Biochemist: The target is an NlpC/P60 domain-containing protein from Leuconostoc, possibly just one domain of it, and the binder is an 82-residue minibinder.

Target sequence: MQNDYLKLALDNLGKTFNDYNSGRFVAQQLMRAQVPLPEGSHWDASPAHLIKQMHHLLGVLQATPGDLLFWGTQNAPYEVGIYVGGNHFIAVNNGDHVAKIQTLSRNWYPCIAGSIF

Starting binder: MLIDEIEIISQNEKEIKAKFRGVNVILEFFWIDGHLFLEGTFLDENGEPDGPPIPAPVIGENLEESIKKAITEILKEYVASQ

Predicted starting complex, target first:
Amino acid sequence: MQNDYLKLALDNLGKTFNDYNSGRFVAQQLMRAQVPLPEGSHWDASPAHLIKQMHHLLGVLQATPGDLLFWGTQNAPYEVGIYVGGNHFIAVNNGDHVAKIQTLSRNWYPCIAGSIF
Amino acid sequence: MLIDEIEIISQNEKEIKAKFRGVNVILEFFWIDGHLFLEGTFLDENGEPDGPPIPAPVIGENLEESIKKAITEILKEYVASQ
Repeated sequence: MQNDYLKLALDNLGKTFNDYNSGRFVAQQLMRAQVPLPEGSHWDASPAHLIKQMHHLLGVLQATPGDLLFWGTQNAPYEVGIYVGGNHFIAVNNGDHVAKIQTLSRNWYPCIAGSIF
Repeated sequence: MLIDEIEIISQNEKEIKAKFRGVNVILEFFWIDGHLFLEGTFLDENGEPDGPPIPAPVIGENLEESIKKAITEILKEYVASQ
């Protein structure tokens, strides 16, 4: 139950999600896994919507697999991914819209993480 | 083909040490929830990481061919970043 959305996300590796932003990808996996969120899951939730749904926010270094990672600012995140452990995350790439595992790097680093539970 | 330009120096269950166009690269295997990946870290002349590591999935029934495909993906992304 708790990490079902992470497994669903991993099942989408290599798939193209045209017209998706990163928030829609994450929200879709949460909806498919029936994750209870305070305002409910929406198919096309934005990163800004998702960050408000988190049970609590935490530093990126404290994230555990299944936590969400947000890029931008806490008040205006523009990107979201799912942390998978080992300094890696899954997200839809804005350039090619492909669900990929990516490595956290100083060149493009999340501002904060969020725990759903 | 980029895969023909890589020189394998050593290989074991954890890593492949190789050279690509004169650049040393360490390719490391890792697992995420039952999925196998290979991750390339390209090194500078001092043996330190020179840029972000590049992961790629190892997918397919033939392990050797799947590894070659993952390496090819890593090399393509490396070249594109240069």

Where is the site?

Structural biologist: It spans the target's helical residues Asn3, Lys7, Leu10 and Asp11, strand residues Val84, His88, Ile101, Gln102 and Thr103, and loop residues Leu13, Ser105 and Asn107. All structures and binding effects here are computed, not measured.

Biochemist: The first round changes the binder's aspartate 33 to glutamate and glutamate 39 to aspartate. What do they touch, and what happens?

Structural biologist: The starting binder has no reliable placement, so their contacts are unknown. Predicted affinity is lower, and the start remains the current lead. The variant cannot be placed either, leaving the decline unexplained.

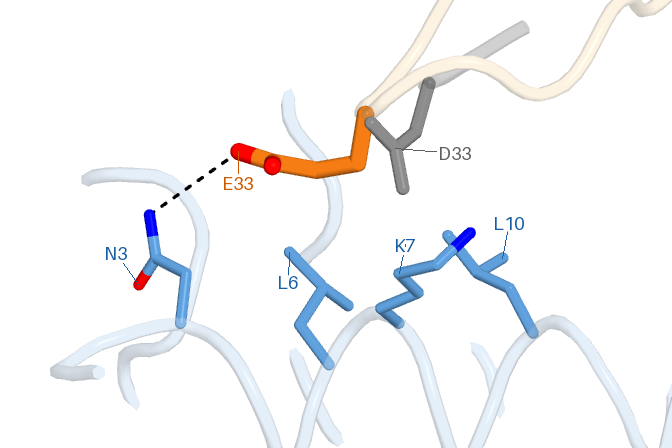
Aspartate 33 to glutamate, with the old side chain gray, the new one orange, and target residues including Lys7 and Leu10 blue. Only one of the repeated predictions is pictured each time, with dashes for its possible hydrogen bonds; the text counts only contacts that most of the models share.

Biochemist: What about glycine 34 to aspartate, in a binder loop?

Structural biologist: The glycine's contacts are likewise unknown. Predicted affinity is higher, making this the current lead. The binder now has a defined placement, though Asp34 makes no lasting target contact. Replacing flexible glycine may steady the loop.

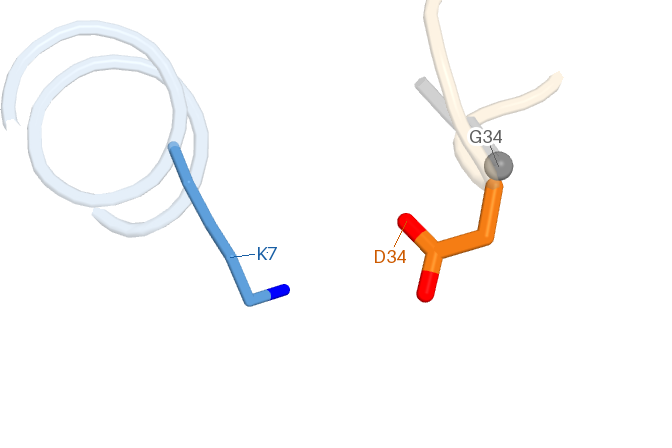
Glycine 34 to aspartate, shown with target Lys7.

Biochemist: And aspartate 34 to serine with phenylalanine 37 to leucine?

Structural biologist: Asp34 has no regular partner, while Phe37, on the binder's fourth strand, rests against target Leu13 and Ile101. The pair gives much lower predicted affinity and no dependable placement. Leucine may cover those hydrophobic residues less well, but either replacement could be responsible.

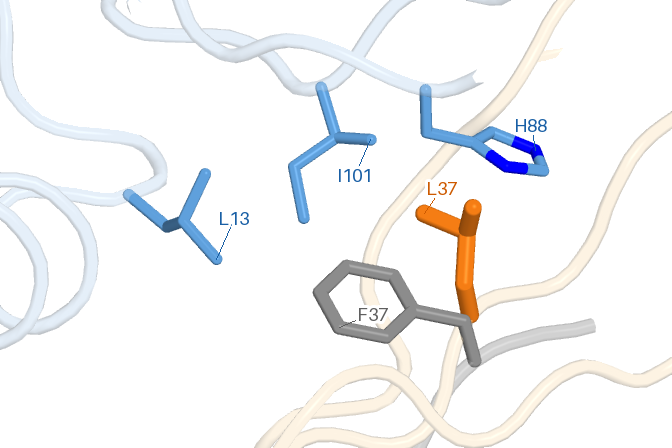
Phenylalanine 37 to leucine, with target Leu13, His88 and Ile101.

Biochemist: Next, phenylalanine 30 to tryptophan and glutamate 39 to aspartate?

Structural biologist: Phe30, on the third strand, lies against target His88. Glu39, on the fourth, also contacts His88 and hydrogen-bonds to it and to target Thr103. Predicted affinity is far lower, and the binding geometry becomes uncertain. Tryptophan may be too bulky, or aspartate too short for those bonds.

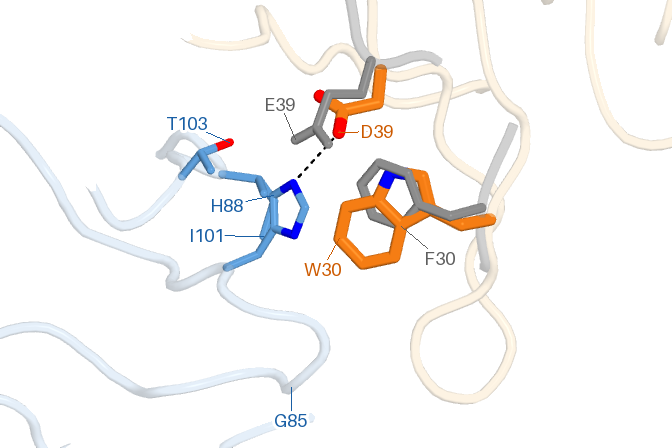
Glutamate 39 to aspartate and phenylalanine 30 to tryptophan, with target His88, Ile101 and Thr103.

Biochemist: How about aspartate 33 to phenylalanine, histidine 35 to methionine and glutamate 39 to tyrosine?

Structural biologist: Loop residue Asp33 grazes target Leu10, and fourth-strand His35 brushes target Leu10, Asp11 and Leu13. Glu39 supplies the bonds just described. Together the replacements leave predicted affinity much lower, with no clear docking. Losing the Glu39 carboxylate is a plausible cause, though it isn't isolated.

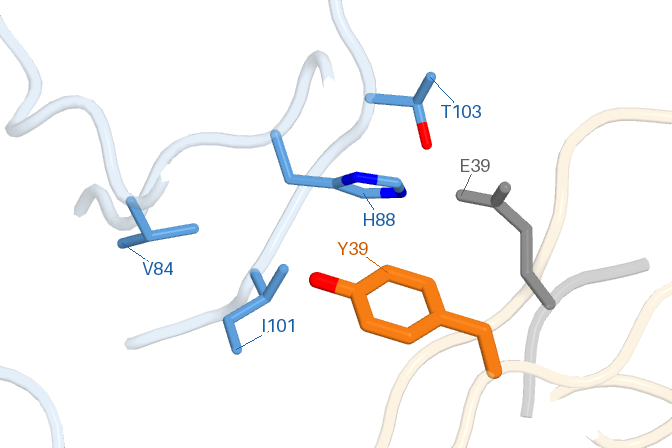
Glutamate 39 to tyrosine, with target Val84, His88, Ile101 and Thr103.

Biochemist: What does proline 55 to aspartate do?

Structural biologist: Pro55, on the fifth strand, sits against target Ile101 and Gln102. Predicted affinity is sharply lower, and the variant has no reliable placement. A charge beside hydrophobic Ile101 is probably costly, as may be the loss of proline's backbone restraint.

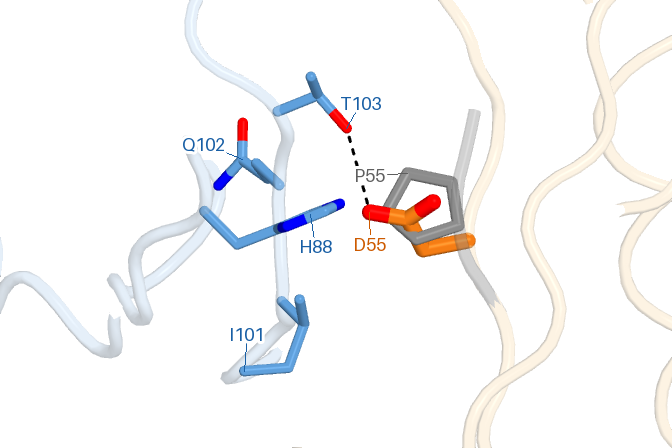
Proline 55 to aspartate, with target His88, Ile101, Gln102 and Thr103.

Biochemist: Now phenylalanine 30 to valine, histidine 35 to tyrosine and serine 66 to threonine?

Structural biologist: Phe30 meets target His88, His35 skims target Leu10, Asp11 and Leu13, and helical Ser66 has no consistent contact. This round ends with far lower predicted affinity and an uncertain complex. Valine may fall short of His88, but the three effects can't be separated.

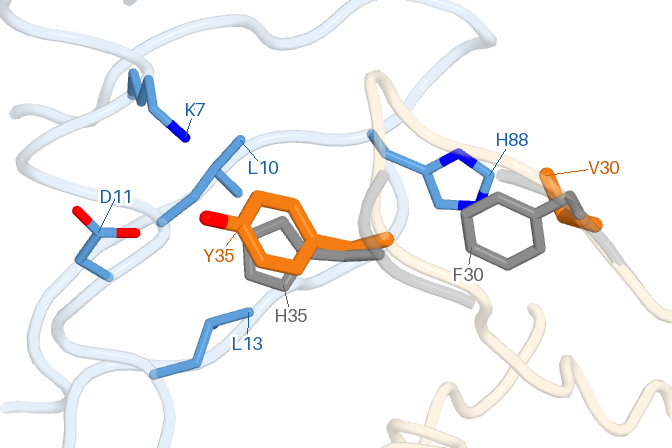
Histidine 35 to tyrosine and phenylalanine 30 to valine, overlaid on the earlier design's pose, with target Leu10, Asp11 and His88.

Biochemist: And aspartate 34 to isoleucine with proline 55 to leucine?

Structural biologist: Asp34 lacks a lasting contact, and Pro55 leans on target Ile101 and Gln102. Predicted affinity is much lower, with no trustworthy placement. Since leucine is nonpolar too, proline's shape may matter, although the loop replacement could also do harm.

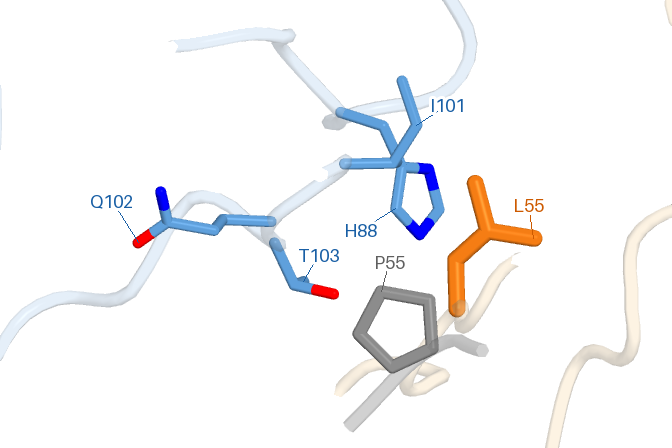
Proline 55 to leucine, with target Ile101 and Gln102.

Biochemist: What about phenylalanine 30 to threonine?

Structural biologist: This removes the ring lying against target His88. On its own it makes predicted affinity far lower, and the binder can no longer be placed. A small polar side chain probably cannot reproduce the ring's broad contact.

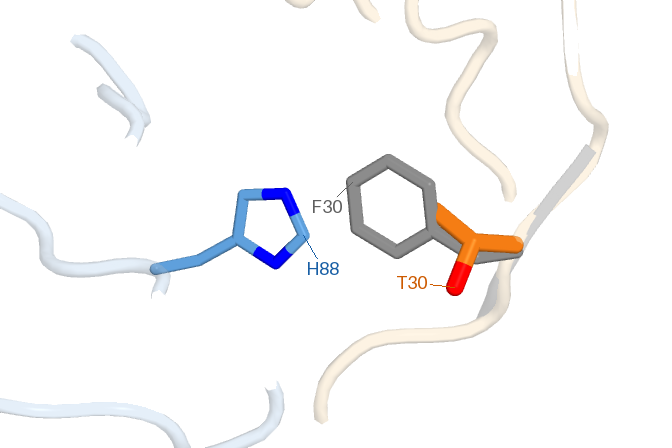
Phenylalanine 30 to threonine, overlaid on the earlier design's pose, with target His88.

Biochemist: Then leucine 27 to phenylalanine, phenylalanine 30 to valine and aspartate 33 to methionine?

Structural biologist: Third-strand Leu27 has no regular target partner, Phe30 contacts target His88, and Asp33 just reaches target Leu10. Much lower predicted affinity follows, without a clear placement. Given the threonine result, losing Phe30 could be enough, so this says little about the other two.

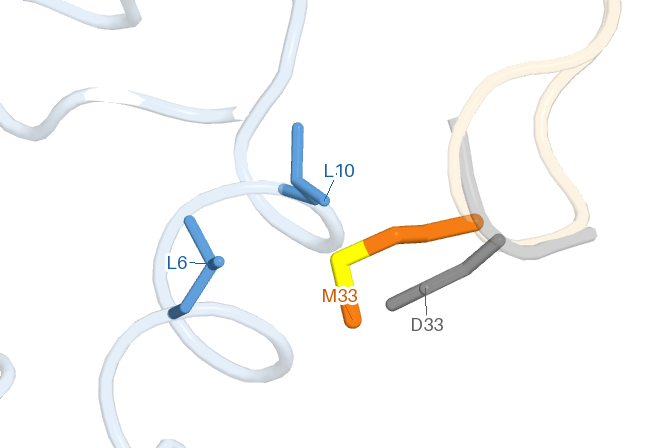
Aspartate 33 to methionine, with target Leu6 and Leu10.

Biochemist: How about histidine 35 to tyrosine with isoleucine 59 to lysine?

Structural biologist: His35 lightly touches target Leu10, Asp11 and Leu13, while loop residue Ile59 has no lasting contact. Predicted affinity comes out higher, and both replacements join Asp34 in the current lead. Tyr35 presses against Leu10 and hydrogen-bonds to Asp11, and Lys59 grazes Leu13. Tyrosine's ring and hydroxyl seem suited to a hydrophobic residue beside an acid, though lysine may contribute. The earlier loss involving Tyr35 therefore probably came from its companions.

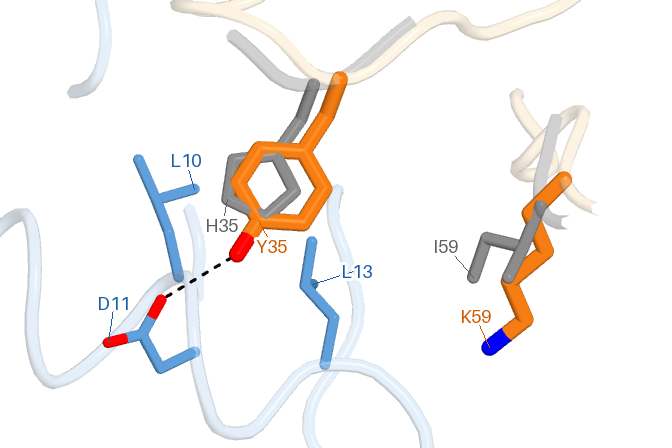
Histidine 35 to tyrosine and isoleucine 59 to lysine, with target Leu10, Asp11 and Leu13.

Biochemist: Next, phenylalanine 30 to tyrosine, phenylalanine 37 to tyrosine and glycine 51 to alanine?

Structural biologist: Phe30 meets target His88, Phe37 covers target Leu13 and Ile101, and loop residue Gly51 brushes target Asn107. Against the current lead, predicted affinity is far lower, and the docking is unresolved. Burying a hydroxyl may be costly, or alanine may strain the loop.

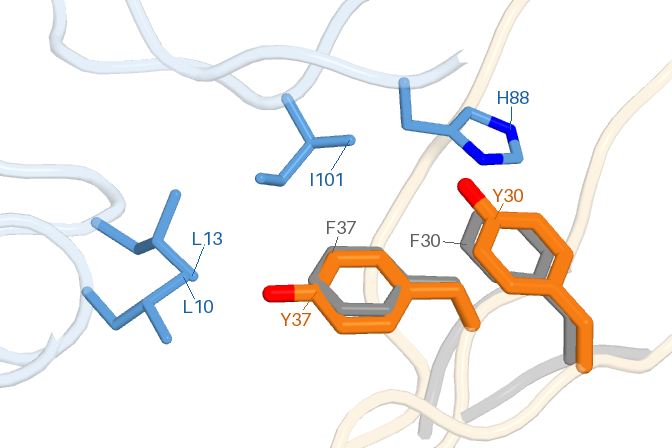
Phenylalanines 30 and 37 to tyrosine, overlaid on the earlier design's pose, with target Leu10, Leu13, His88 and Ile101.

Biochemist: And tryptophan 31 to lysine, aspartate 33 to leucine and proline 49 to isoleucine?

Structural biologist: Asp33 now rests on target Met1, while third-strand Trp31 and loop residue Pro49 have no consistent contacts. Predicted affinity is much higher, so all three enter the current lead. Leu33 lies against target Lys7, and neither Lys31 nor Ile49 finds a steady partner. Elsewhere, Phe30 gains target Ile101 as binder Ile32 loses it, Phe37 gains target Leu10, and the backbone of binder Pro53 hydrogen-bonds to target Thr103. Leucine may suit the nonpolar stem of Lys7 and help reseat the binder, but no single replacement can take the credit.

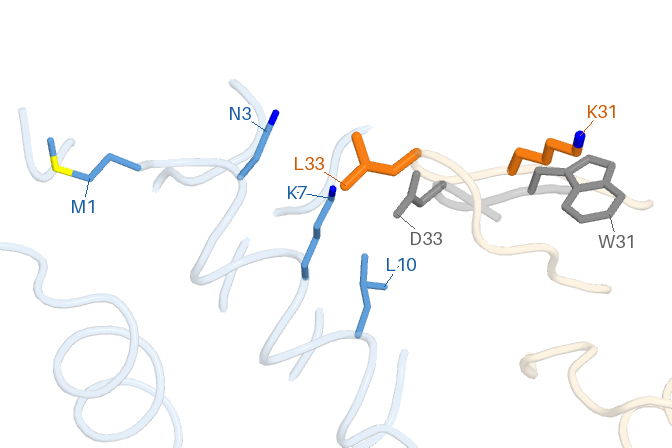
Aspartate 33 to leucine and tryptophan 31 to lysine, with target Met1, Asn3, Lys7 and Leu10.

Biochemist: What about lysine 17 to threonine, tyrosine 35 to lysine and proline 53 to alanine?

Structural biologist: Second-strand Lys17 has no lasting contact. Tyr35 touches target Leu10 and Asp11, bonding to the latter, and loop residue Pro53 touches and bonds to target Thr103. The variant's predicted affinity is far lower. Lys35 still meets Leu10 and Ala53 still meets Thr103, but their hydrogen bonds disappear. Among other shifts, Phe30 loses target Ile101 and Phe37 loses Leu10. The missing bonds probably matter, and lysine's opposite charge evidently doesn't guarantee pairing with Asp11.

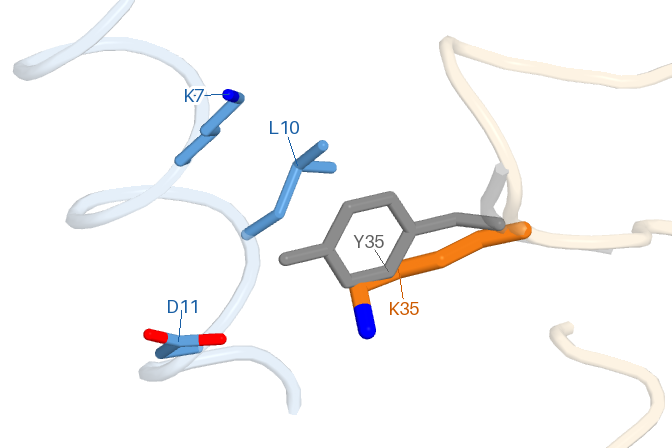
Tyrosine 35 to lysine, with target Lys7, Leu10 and Asp11.

Biochemist: What does proline 57 to valine do?

Structural biologist: Pro57, on the fifth strand, only skims target Leu13 and Ile101. Predicted affinity is much lower, and no reliable placement remains. Such light contacts don't explain that; proline may help shape the backbone here.

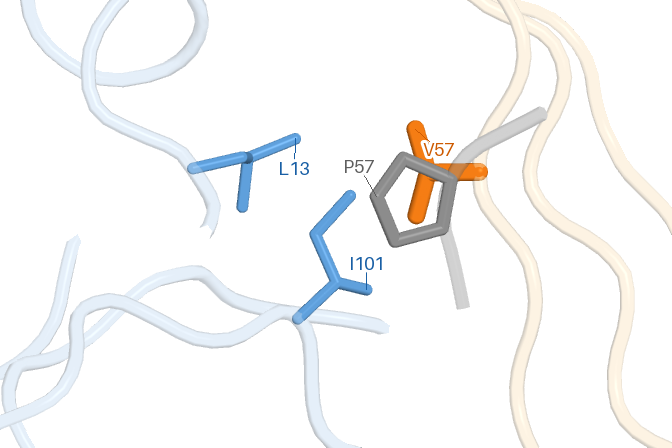
Proline 57 to valine, with target Leu13 and Ile101.

Biochemist: Now phenylalanine 30 to tyrosine with glutamate 77 to phenylalanine?

Structural biologist: Phe30 spans target His88 and Ile101, while helical Glu77 has no regular partner. The result is far lower predicted affinity. Tyr30 keeps His88 and adds a hydrogen bond to it but loses Ile101, and binder Pro52 gains target Ser105. The bond may not repay the lost hydrophobic contact, though Phe77 could also be at fault.

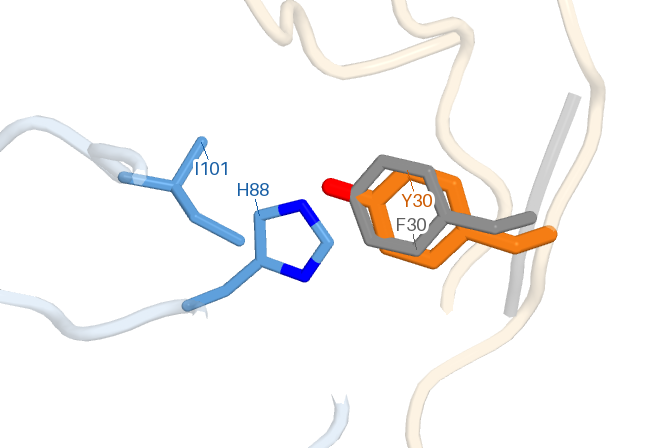
Phenylalanine 30 to tyrosine, with target His88 and Ile101.

Biochemist: And phenylalanine 37 to leucine by itself?

Structural biologist: Phe37 bridges target Leu10, Leu13 and Ile101. With leucine, predicted affinity is sharply lower. Leu37 reaches only Ile101, and nearby contacts shift, with Phe30 losing Ile101 and Glu39 no longer nestling against target His88. The smaller side chain apparently cannot span this hydrophobic patch.

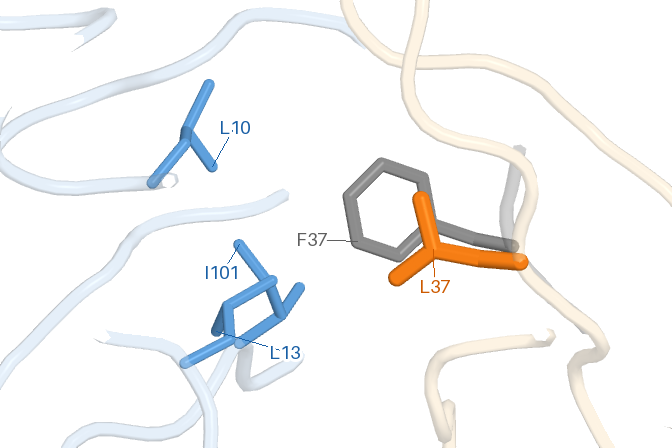
Phenylalanine 37 to leucine, with target Leu10, Leu13 and Ile101.

Biochemist: Which design comes out best overall?

Structural biologist: The lead from round thirteen, with a confidently modelled interface and far higher predicted affinity than the start. It carries Lys31, Leu33, Asp34, Tyr35, Ile49 and Lys59.

Final binder: MLIDEIEIISQNEKEIKAKFRGVNVILEFFKILDYLFLEGTFLDENGEIDGPPIPAPVKGENLEESIKKAITEILKEYVASQ

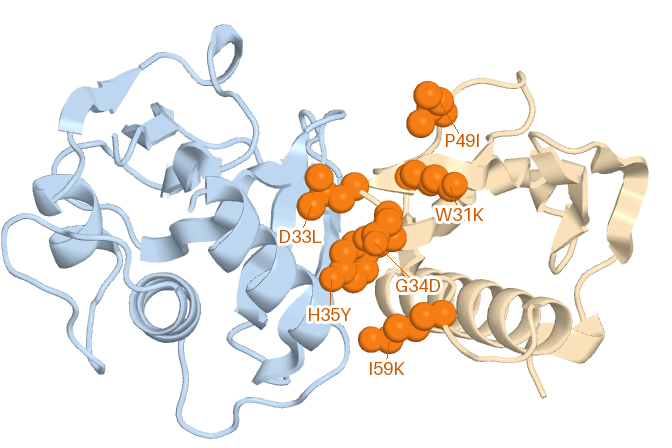
The final complex, with the target pale blue, the binder pale orange and side chains that differ from the start as orange spheres.

Biochemist: So what does this target want from a binder?

Structural biologist: The predictions favor a hydrophobic center, with phenylalanine at binder position 30 against target His88 and Ile101, and another at 37 across target Leu10, Leu13 and Ile101. They also favor prolines at 55 and 57. Single replacements support all four choices.

Around that center, on less direct evidence, they favor polar groups with enough reach: Tyr35 bonding to target Asp11, Glu39 to target His88 and Thr103, and Lys59 to the backbone of target Leu13. The binder's Pro53 backbone also bonds to Thr103. Aliphatic Ile32 covers target Leu10 and Val84, Leu33 meets target Lys7, and aspartate is preferred to glycine at 34.

They argue against shrinking either phenylalanine or putting an acid at 55. From combined replacements only, they also discourage adding hydroxyls to those rings, enlarging Phe30, replacing Glu39, or trading Tyr35 for lysine.